# Editing a minibinder against integration host factor

The target is integration host factor, a bacterial protein that binds and bends DNA.

Target sequence: MADKSLNKTELVAKIAASTGQSQATVDGVLGGFFDALAESVGNDVKVSIPGWLAVERTHRAARTGRNPQTGATIEIAAGYSVKVSAGSKLKAAAK

The starting design is an 88-residue minibinder: SYLYDEARVVANGKRYSLKIYVNDDGGYTVEVYRRGRIVRRYLFAFEDGKLKVYEIDDYGNPKLVMIFDDVYDPDVEMMRKIVQFLLQ

Modelled complex:
Amino acid sequence: MADKSLNKTELVAKIAASTGQSQATVDGVLGGFFDALAESVGNDVKVSIPGWLAVERTHRAARTGRNPQTGATIEIAAGYSVKVSAGSKLKAAAK
Amino acid sequence: SYLYDEARVVANGKRYSLKIYVNDDGGYTVEVYRRGRIVRRYLFAFEDGKLKVYEIDDYGNPKLVMIFDDVYDPDVEMMRKIVQFLLQ
């Protein structure tokens, strides 16, 4: 059995219904939101929405993993990752 | 748990699709599909200050197949690389 989830299309429809906006408008604004997040993260600019969420780029050091069954190793190069943090309002909603 | 993301890998000339789920305890379950059927299941777990990857058999029995000493949360690309490595 699959867990309950909302995909992007379903989320757009939900927001459109609750705000009285068209799905086309909501989809466009949501796309702009994602583009702004990606651009900001790529430029090492933290996006912070107090109470709700923060999105930022983080540094990750190089690391080595080992398969204890075979002894084989894998190297994961140093790089950047993205951290998404929940704010207090979002955490309270999950109570 | 819920579907977190999807990815694709090629190992030994075979194409696989990955569905990555976030587990209720904060780890990840990765289902590996070939031709529409699950062929592998991996559990990415944070244990003992480490990231550990278990292969889960059809009966639910875990086998440790990868261990990293850091505790940092893996991203999708890291999980994809680890699964690709394990499939080879």

All structures here are modelled, so every effect on binding is a prediction rather than a measurement. Target residues are labelled as such, and all others belong to the binder.

The binder's sixth strand lies along target residues 63 to 69, with a backbone hydrogen bond joining Ile67 to target Arg66. Met66 and Phe68 rest on this stretch and reach across to target Ile74. From the binder's helix, Met78 meets target Arg63 and Ile76, while Phe85 covers target Ala72, Thr73 and Ile74. In the loop between strand and helix, Asp70 forms a salt bridge with target Arg63.

Each mutant is made from, and compared with, the best design so far, called the incumbent.

## p.Phe68Met/p.Asp70Gly/p.Ile82Tyr/p.Leu86Ser

This four-edit mutant ranks far lower than the starting design, which remains the incumbent. Phe68 originally lies against target Arg63, Thr64, Gly65, Ile74 and Ile76, and Asp70 pairs with target Arg63, whereas Ile82 and Leu86 only graze the target. The mutant cannot be placed reliably, so its contacts are unknown. Losing both an aromatic ring and a salt bridge is a plausible cause, but no single edit can be blamed.

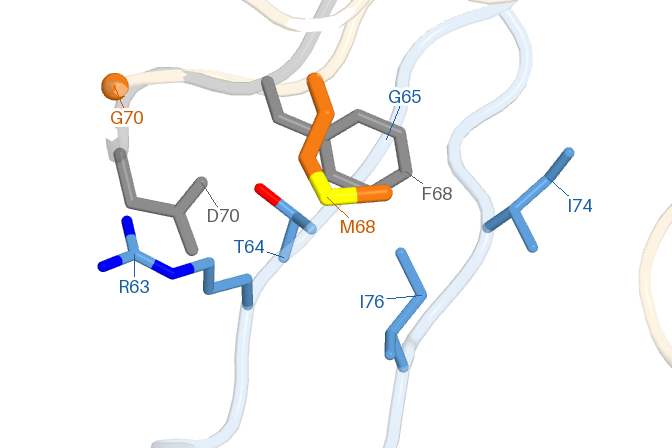
The p.Phe68Met/p.Asp70Gly edits, with old side chains in gray, new ones in orange, and target Arg63, Thr64, Gly65, Ile74 and Ile76 in blue. These views use one predicted model apiece and draw its polar contacts as dashes; some don't hold up in repeat predictions, and the text doesn't count them.

## p.Val71Ala

With p.Val71Ala, predicted binding is essentially unchanged, and the incumbent stays. Neither valine nor alanine makes a lasting target contact from this loop position, so trimming the side chain appears to cost little.

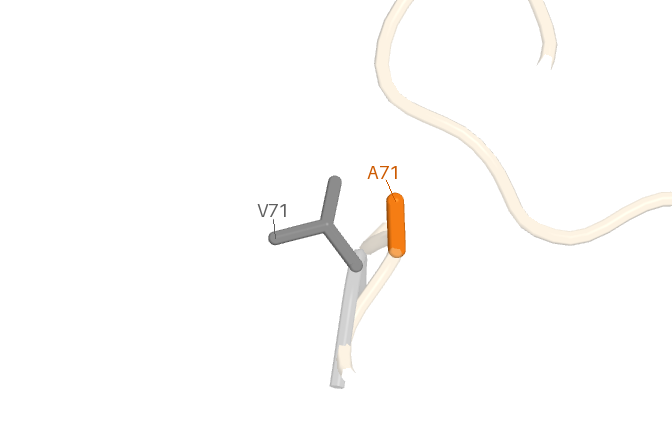
The p.Val71Ala edit, with no target residue near enough to draw.

## p.Tyr4Phe/p.Lys63Leu/p.Pro74Val/p.Met78Glu

Together these edits are predicted to boost binding, and all four are carried forward. Glu78 keeps methionine's packing against target Arg63 and Ile76, reaches target Arg60, and forms salt bridges with both arginines. Glutamate suits such a site because its methylene groups can lie against a nonpolar neighbour while its carboxylate meets the positive charges.

Leu63 rests on target Gln69 as lysine did, Val74 brushes the two arginines, and position 4 stays out of steady contact. The new salt bridges are the likeliest explanation, although this mutant does not isolate them.

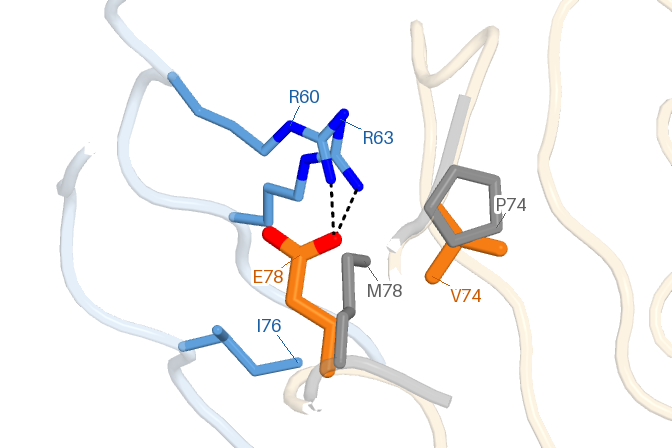
The p.Pro74Val/p.Met78Glu edits beside target Arg60, Arg63 and Ile76.

## p.Leu64Gln

The p.Leu64Gln mutant ranks level with the incumbent and is not kept. Both residues lie against target Pro68 and hydrogen-bond to target Gln69 through the backbone. A backbone bond needs no particular side chain, which may explain why a polar replacement is tolerated.

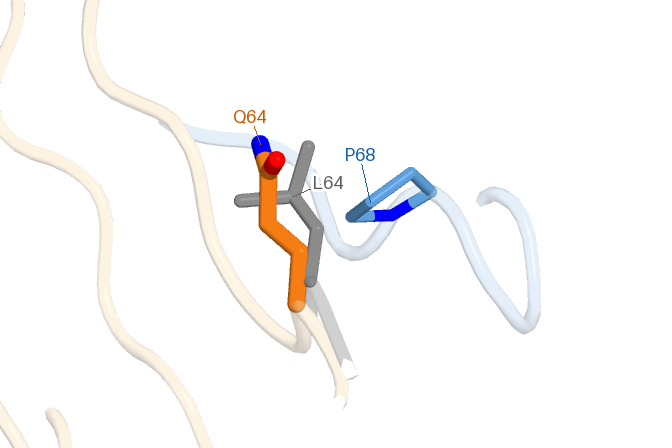
The p.Leu64Gln edit next to target Pro68.

## p.Ser1Asn

Predicted binding holds steady with p.Ser1Asn, so serine stays. Ser1 hydrogen-bonds to target Met1 and Asp3, while asparagine retains only a backbone bond to target Asp3. The lost bonds between these chain ends seem to contribute little.

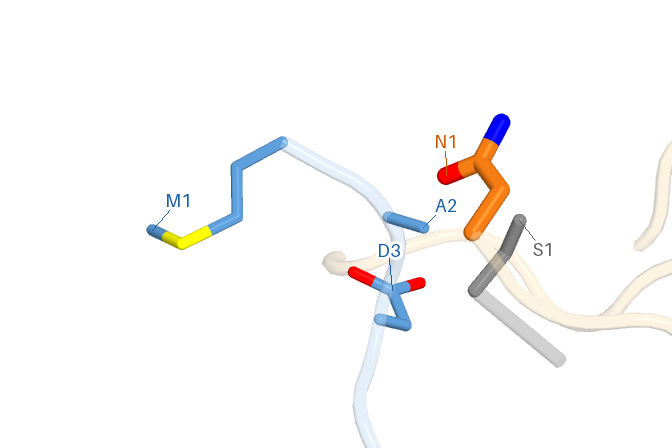
The p.Ser1Asn edit with target Met1, Ala2 and Asp3.

## p.Met66Gln/p.Glu78Tyr

The modelled interface deteriorates sharply with this pair, and neither edit is kept. In the incumbent, Met66 lies across target Gly65, Arg66, Asn67 and Ile74, and Glu78 bridges target Arg60 and Arg63. No dependable bound arrangement emerges for the mutant. Glutamine makes a packing position polar and tyrosine removes a negative charge, so either or both could be responsible.

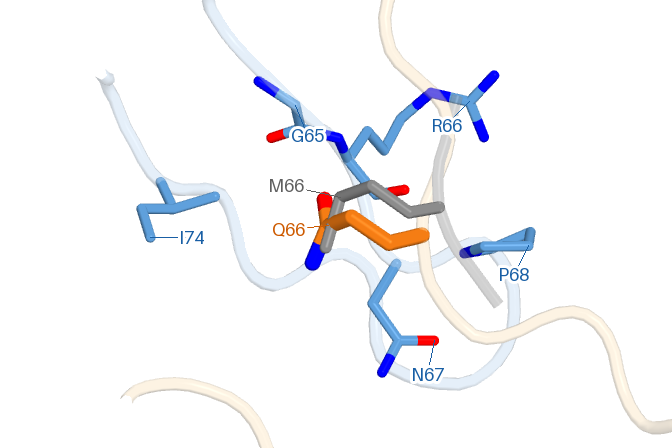
The p.Met66Gln edit among target Gly65, Arg66, Asn67, Pro68 and Ile74.

## p.Glu78Arg

On its own, p.Glu78Arg is predicted to diminish binding, and the incumbent stands. Arginine still touches target Arg60 and Ile76, but both salt bridges disappear and a positive charge now sits close to target Arg60. Ser1 also loses hydrogen bonds to the target's N terminus. The result suggests that charge matters at position 78, beyond simply filling the space.

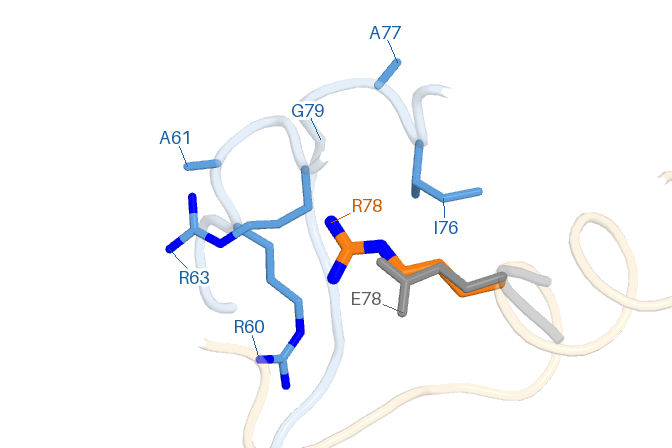
The p.Glu78Arg edit with target residues including Arg60, Arg63 and Ile76.

## p.Ile82Leu/p.Phe85Leu

These two helix edits leave the ranking about where it was and are not adopted. Leu82 meets target Ile76 just as isoleucine does. Leu85 keeps the contact with target Ile74 but gives up the ring's reach to target Ala72 and Thr73, and Met66 loses some packing too. Nonpolar cover of the two target isoleucines may be what counts here.

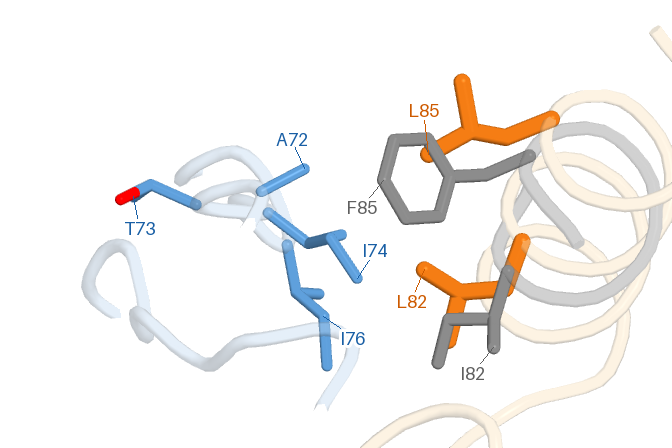
The p.Ile82Leu/p.Phe85Leu edits facing target Ala72, Thr73, Ile74 and Ile76.

## p.Val22Lys

The p.Val22Lys mutant is superior by the score and becomes the incumbent. Position 22 lies in the second strand, where neither valine nor lysine consistently touches the target. The contacts do not explain the gain.

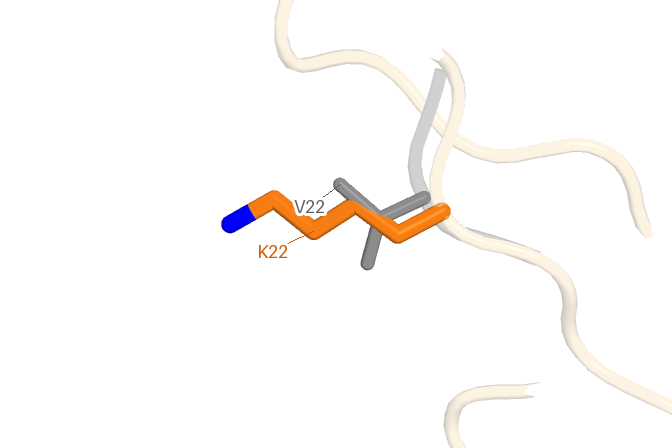
The p.Val22Lys edit, with no target residue within drawing range.

## p.Asp24Tyr/p.Glu78Asp

Predicted binding is reduced by this pair, which is set aside. Tyr24 removes a negative charge near target Asp3 and makes no steady contact itself. Asp78 keeps the salt bridges to target Arg60 and Arg63 but, being one methylene shorter, no longer packs against them or target Ile76. Asp73 also loses its salt bridge and backbone bond to target Arg63. Position 78 may need reach as well as charge, though the edit at 24 could share the blame.

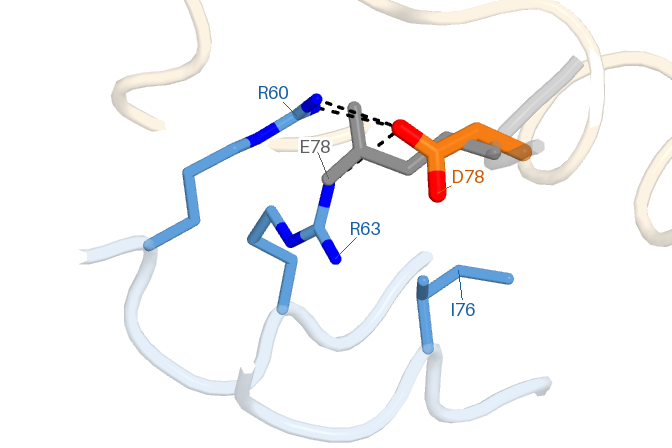
The p.Glu78Asp edit near target Arg60, Arg63 and Ile76.

## p.Leu64His/p.Glu78Trp

This double mutant is far inferior by the score, leaving the incumbent in place. His64 preserves leucine's contacts with target Pro68 and Gln69. Trp78 lies against target Arg60, Arg63 and Ile76 but cannot form salt bridges, and Asp73 again lets go of target Arg63. The contacts point to position 78, although histidine is not tested alone.

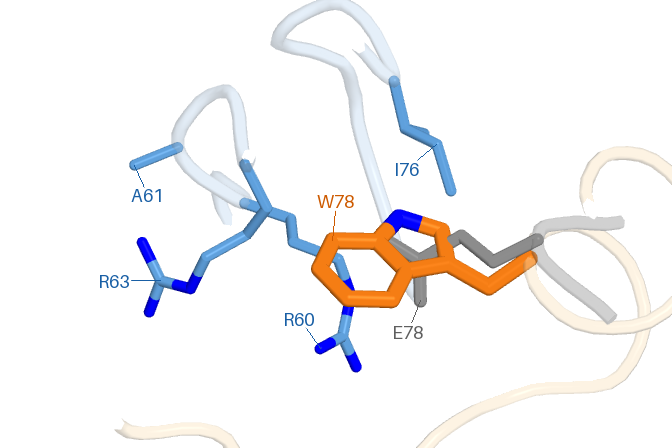
The p.Glu78Trp edit with target Arg60, Ala61, Arg63 and Ile76.

## p.Glu6Val

The p.Glu6Val edit is predicted to diminish binding greatly and is dropped. Neither residue has a stable target contact from this site in the first strand. Elsewhere, Ser1 loses a backbone bond to target Asp3, and Asp24 is no longer close to that residue. An indirect effect on the binder's fold or placement is possible, but the contacts do not account for so large a loss.

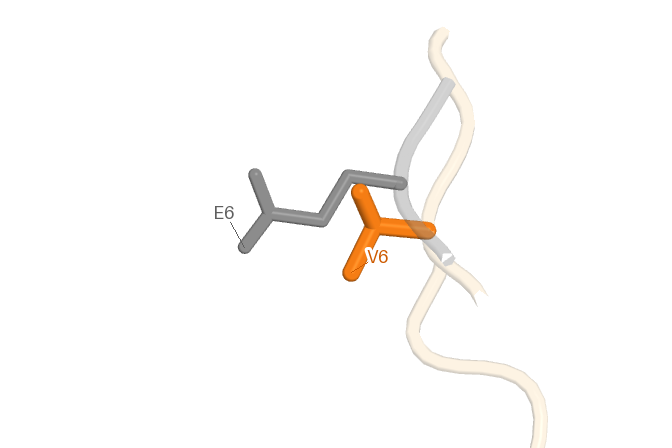
The p.Glu6Val edit, too far from the target for any of its residues to appear.

## p.Asp75Trp

With p.Asp75Trp the design ranks far lower, so aspartate is retained. In the incumbent, this loop residue lies against target Arg60 and forms a salt bridge with it. Tryptophan touches target Arg60 and Ser81 without that charge pairing, and Ile82 loses contact with target Ile76. A large ring appears to be a poor exchange for the carboxylate.

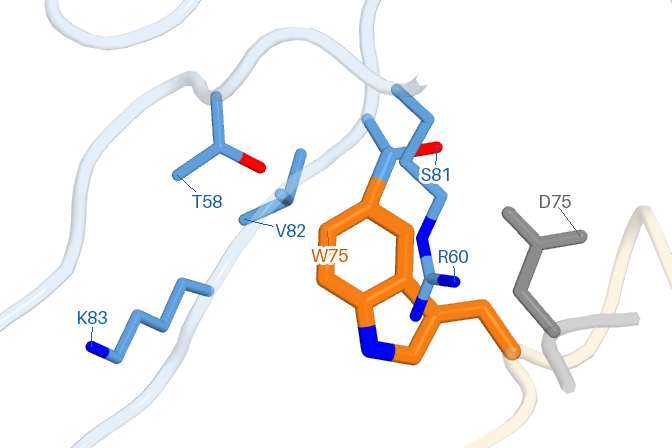
The p.Asp75Trp edit amid target Thr58, Arg60, Ser81, Val82 and Lys83.

## p.Asp73Glu/p.Asp75Leu

The modelled interface deteriorates with these loop edits, and the incumbent is kept. Asp73 forms salt bridges with target Arg60 and Arg63, whereas the longer Glu73 engages only the former. Leu75 still touches target Arg60 but has no charge to pair with it, and Glu78 loses its packing on both arginines. Reduced charge pairing is a reasonable explanation, with each edit's share unknown.

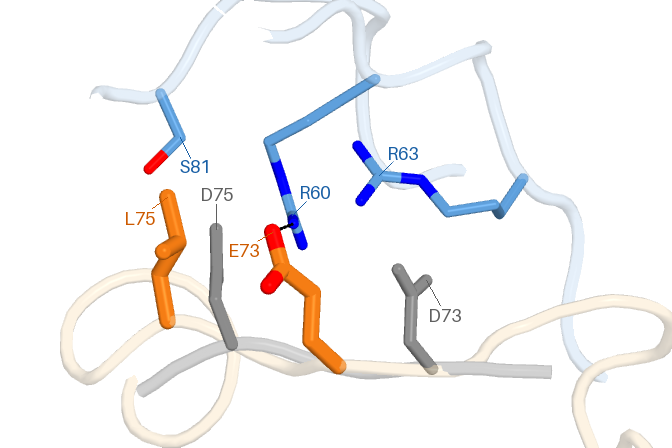
The p.Asp73Glu/p.Asp75Leu edits alongside target Arg60, Arg63 and Ser81.

## p.Val71Ala/p.Lys81Ala

Predicted binding is improved by these two alanines, and both pass into the new incumbent. Val71 by now rests on target Arg63, which alanine only skims. Lys81 lightly touches target Ile74 and Ile76, and Ala81 grazes just the first. Meanwhile Ile67 gains contact with target Pro68, and Glu78 stops packing on target Arg63 but keeps the salt bridge.

Smaller side chains may let the binder settle differently. The earlier neutral result for p.Val71Ala came in a different background, so the gain cannot be assigned to p.Lys81Ala alone.

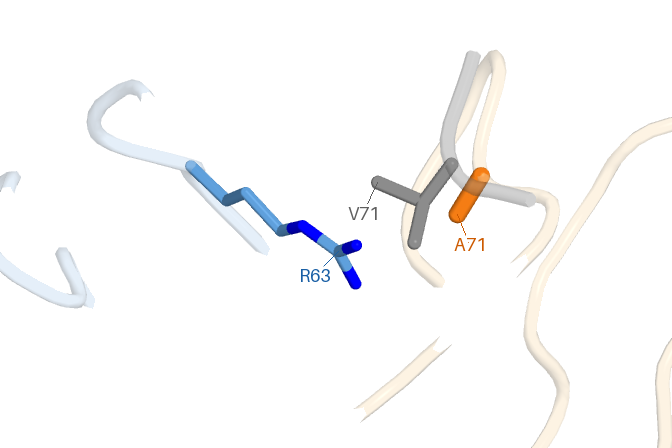
The p.Val71Ala edit beside target Arg63.

## p.Glu78Phe

The p.Glu78Phe mutant ranks far lower and is discarded. The ring sits against target Arg63 and Ile76, but glutamate's salt bridges to target Arg60 and Arg63 are gone, as is the one from Asp73 to target Arg63. New packing by Tyr72 and Ile82 does not compensate. This single edit supports the inference that nonpolar bulk cannot replace the acid at position 78.

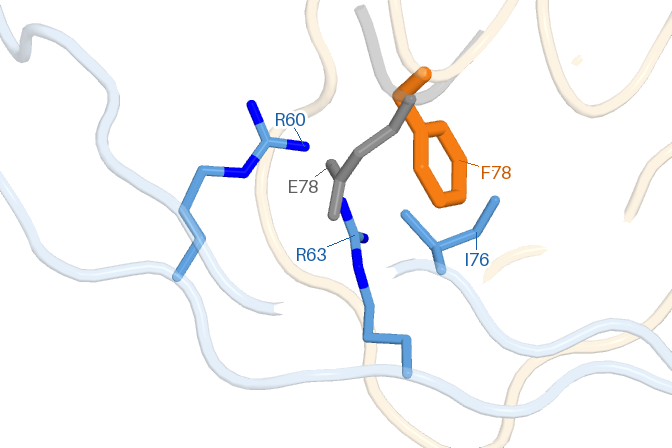
The p.Glu78Phe edit against target Arg60, Arg63 and Ile76.

## The final design

The best design overall carries p.Tyr4Phe/p.Val22Lys/p.Lys63Leu/p.Val71Ala/p.Pro74Val/p.Met78Glu/p.Lys81Ala. It ranks far higher than the starting design, and its interface is predicted with confidence.

Final sequence: SYLFDEARVVANGKRYSLKIYKNDDGGYTVEVYRRGRIVRRYLFAFEDGKLKVYEIDDYGNPLLVMIFDDAYDVDVEEMRAIVQFLLQ

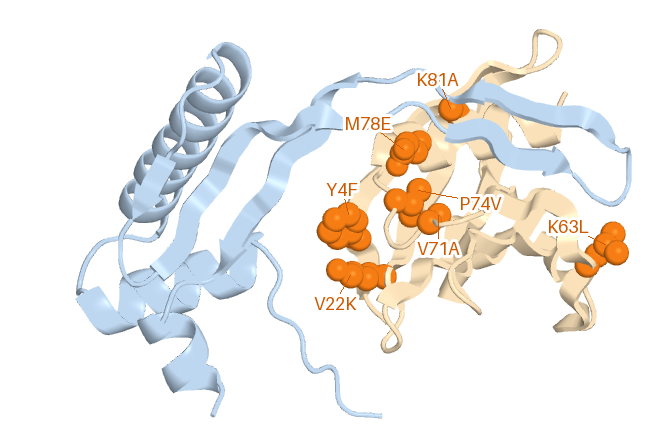
The whole final complex, with the target in pale blue, the binder in pale orange and side chains that differ from the start as orange spheres.

## What this target wants from a binder

Above all, the predictions favor acidic side chains around target Arg60 and Arg63. In the final design, Asp75 pairs with the first, Asp73 with the second, and Glu78 with both while also reaching target Ile76. Every mutant that replaces Glu78 ranks lower, whether the replacement is basic, aromatic or a shorter acid, though only arginine and phenylalanine are tested alone.

The favored models also keep the sixth strand against the target, with backbone hydrogen bonds from positions 64, 65 and 67 and a salt bridge from Asp69 to target Arg66. Nonpolar side chains at 66, 68, 82 and 85 cover target Ile74 and Ile76. Glutamine is tolerated at 64, as are leucines at 82 and 85, and alanines at 71 and 81 are favored as a pair.

The predictions argue against trading the acids at 75 or 78 for bulky neutral residues, or placing a positive charge at 78. Changes to Met66 and Phe68 call for caution, although that evidence comes only from combined edits. Away from the interface, the predictions favor Glu6 and Lys22 over valine, for reasons the contacts do not reveal.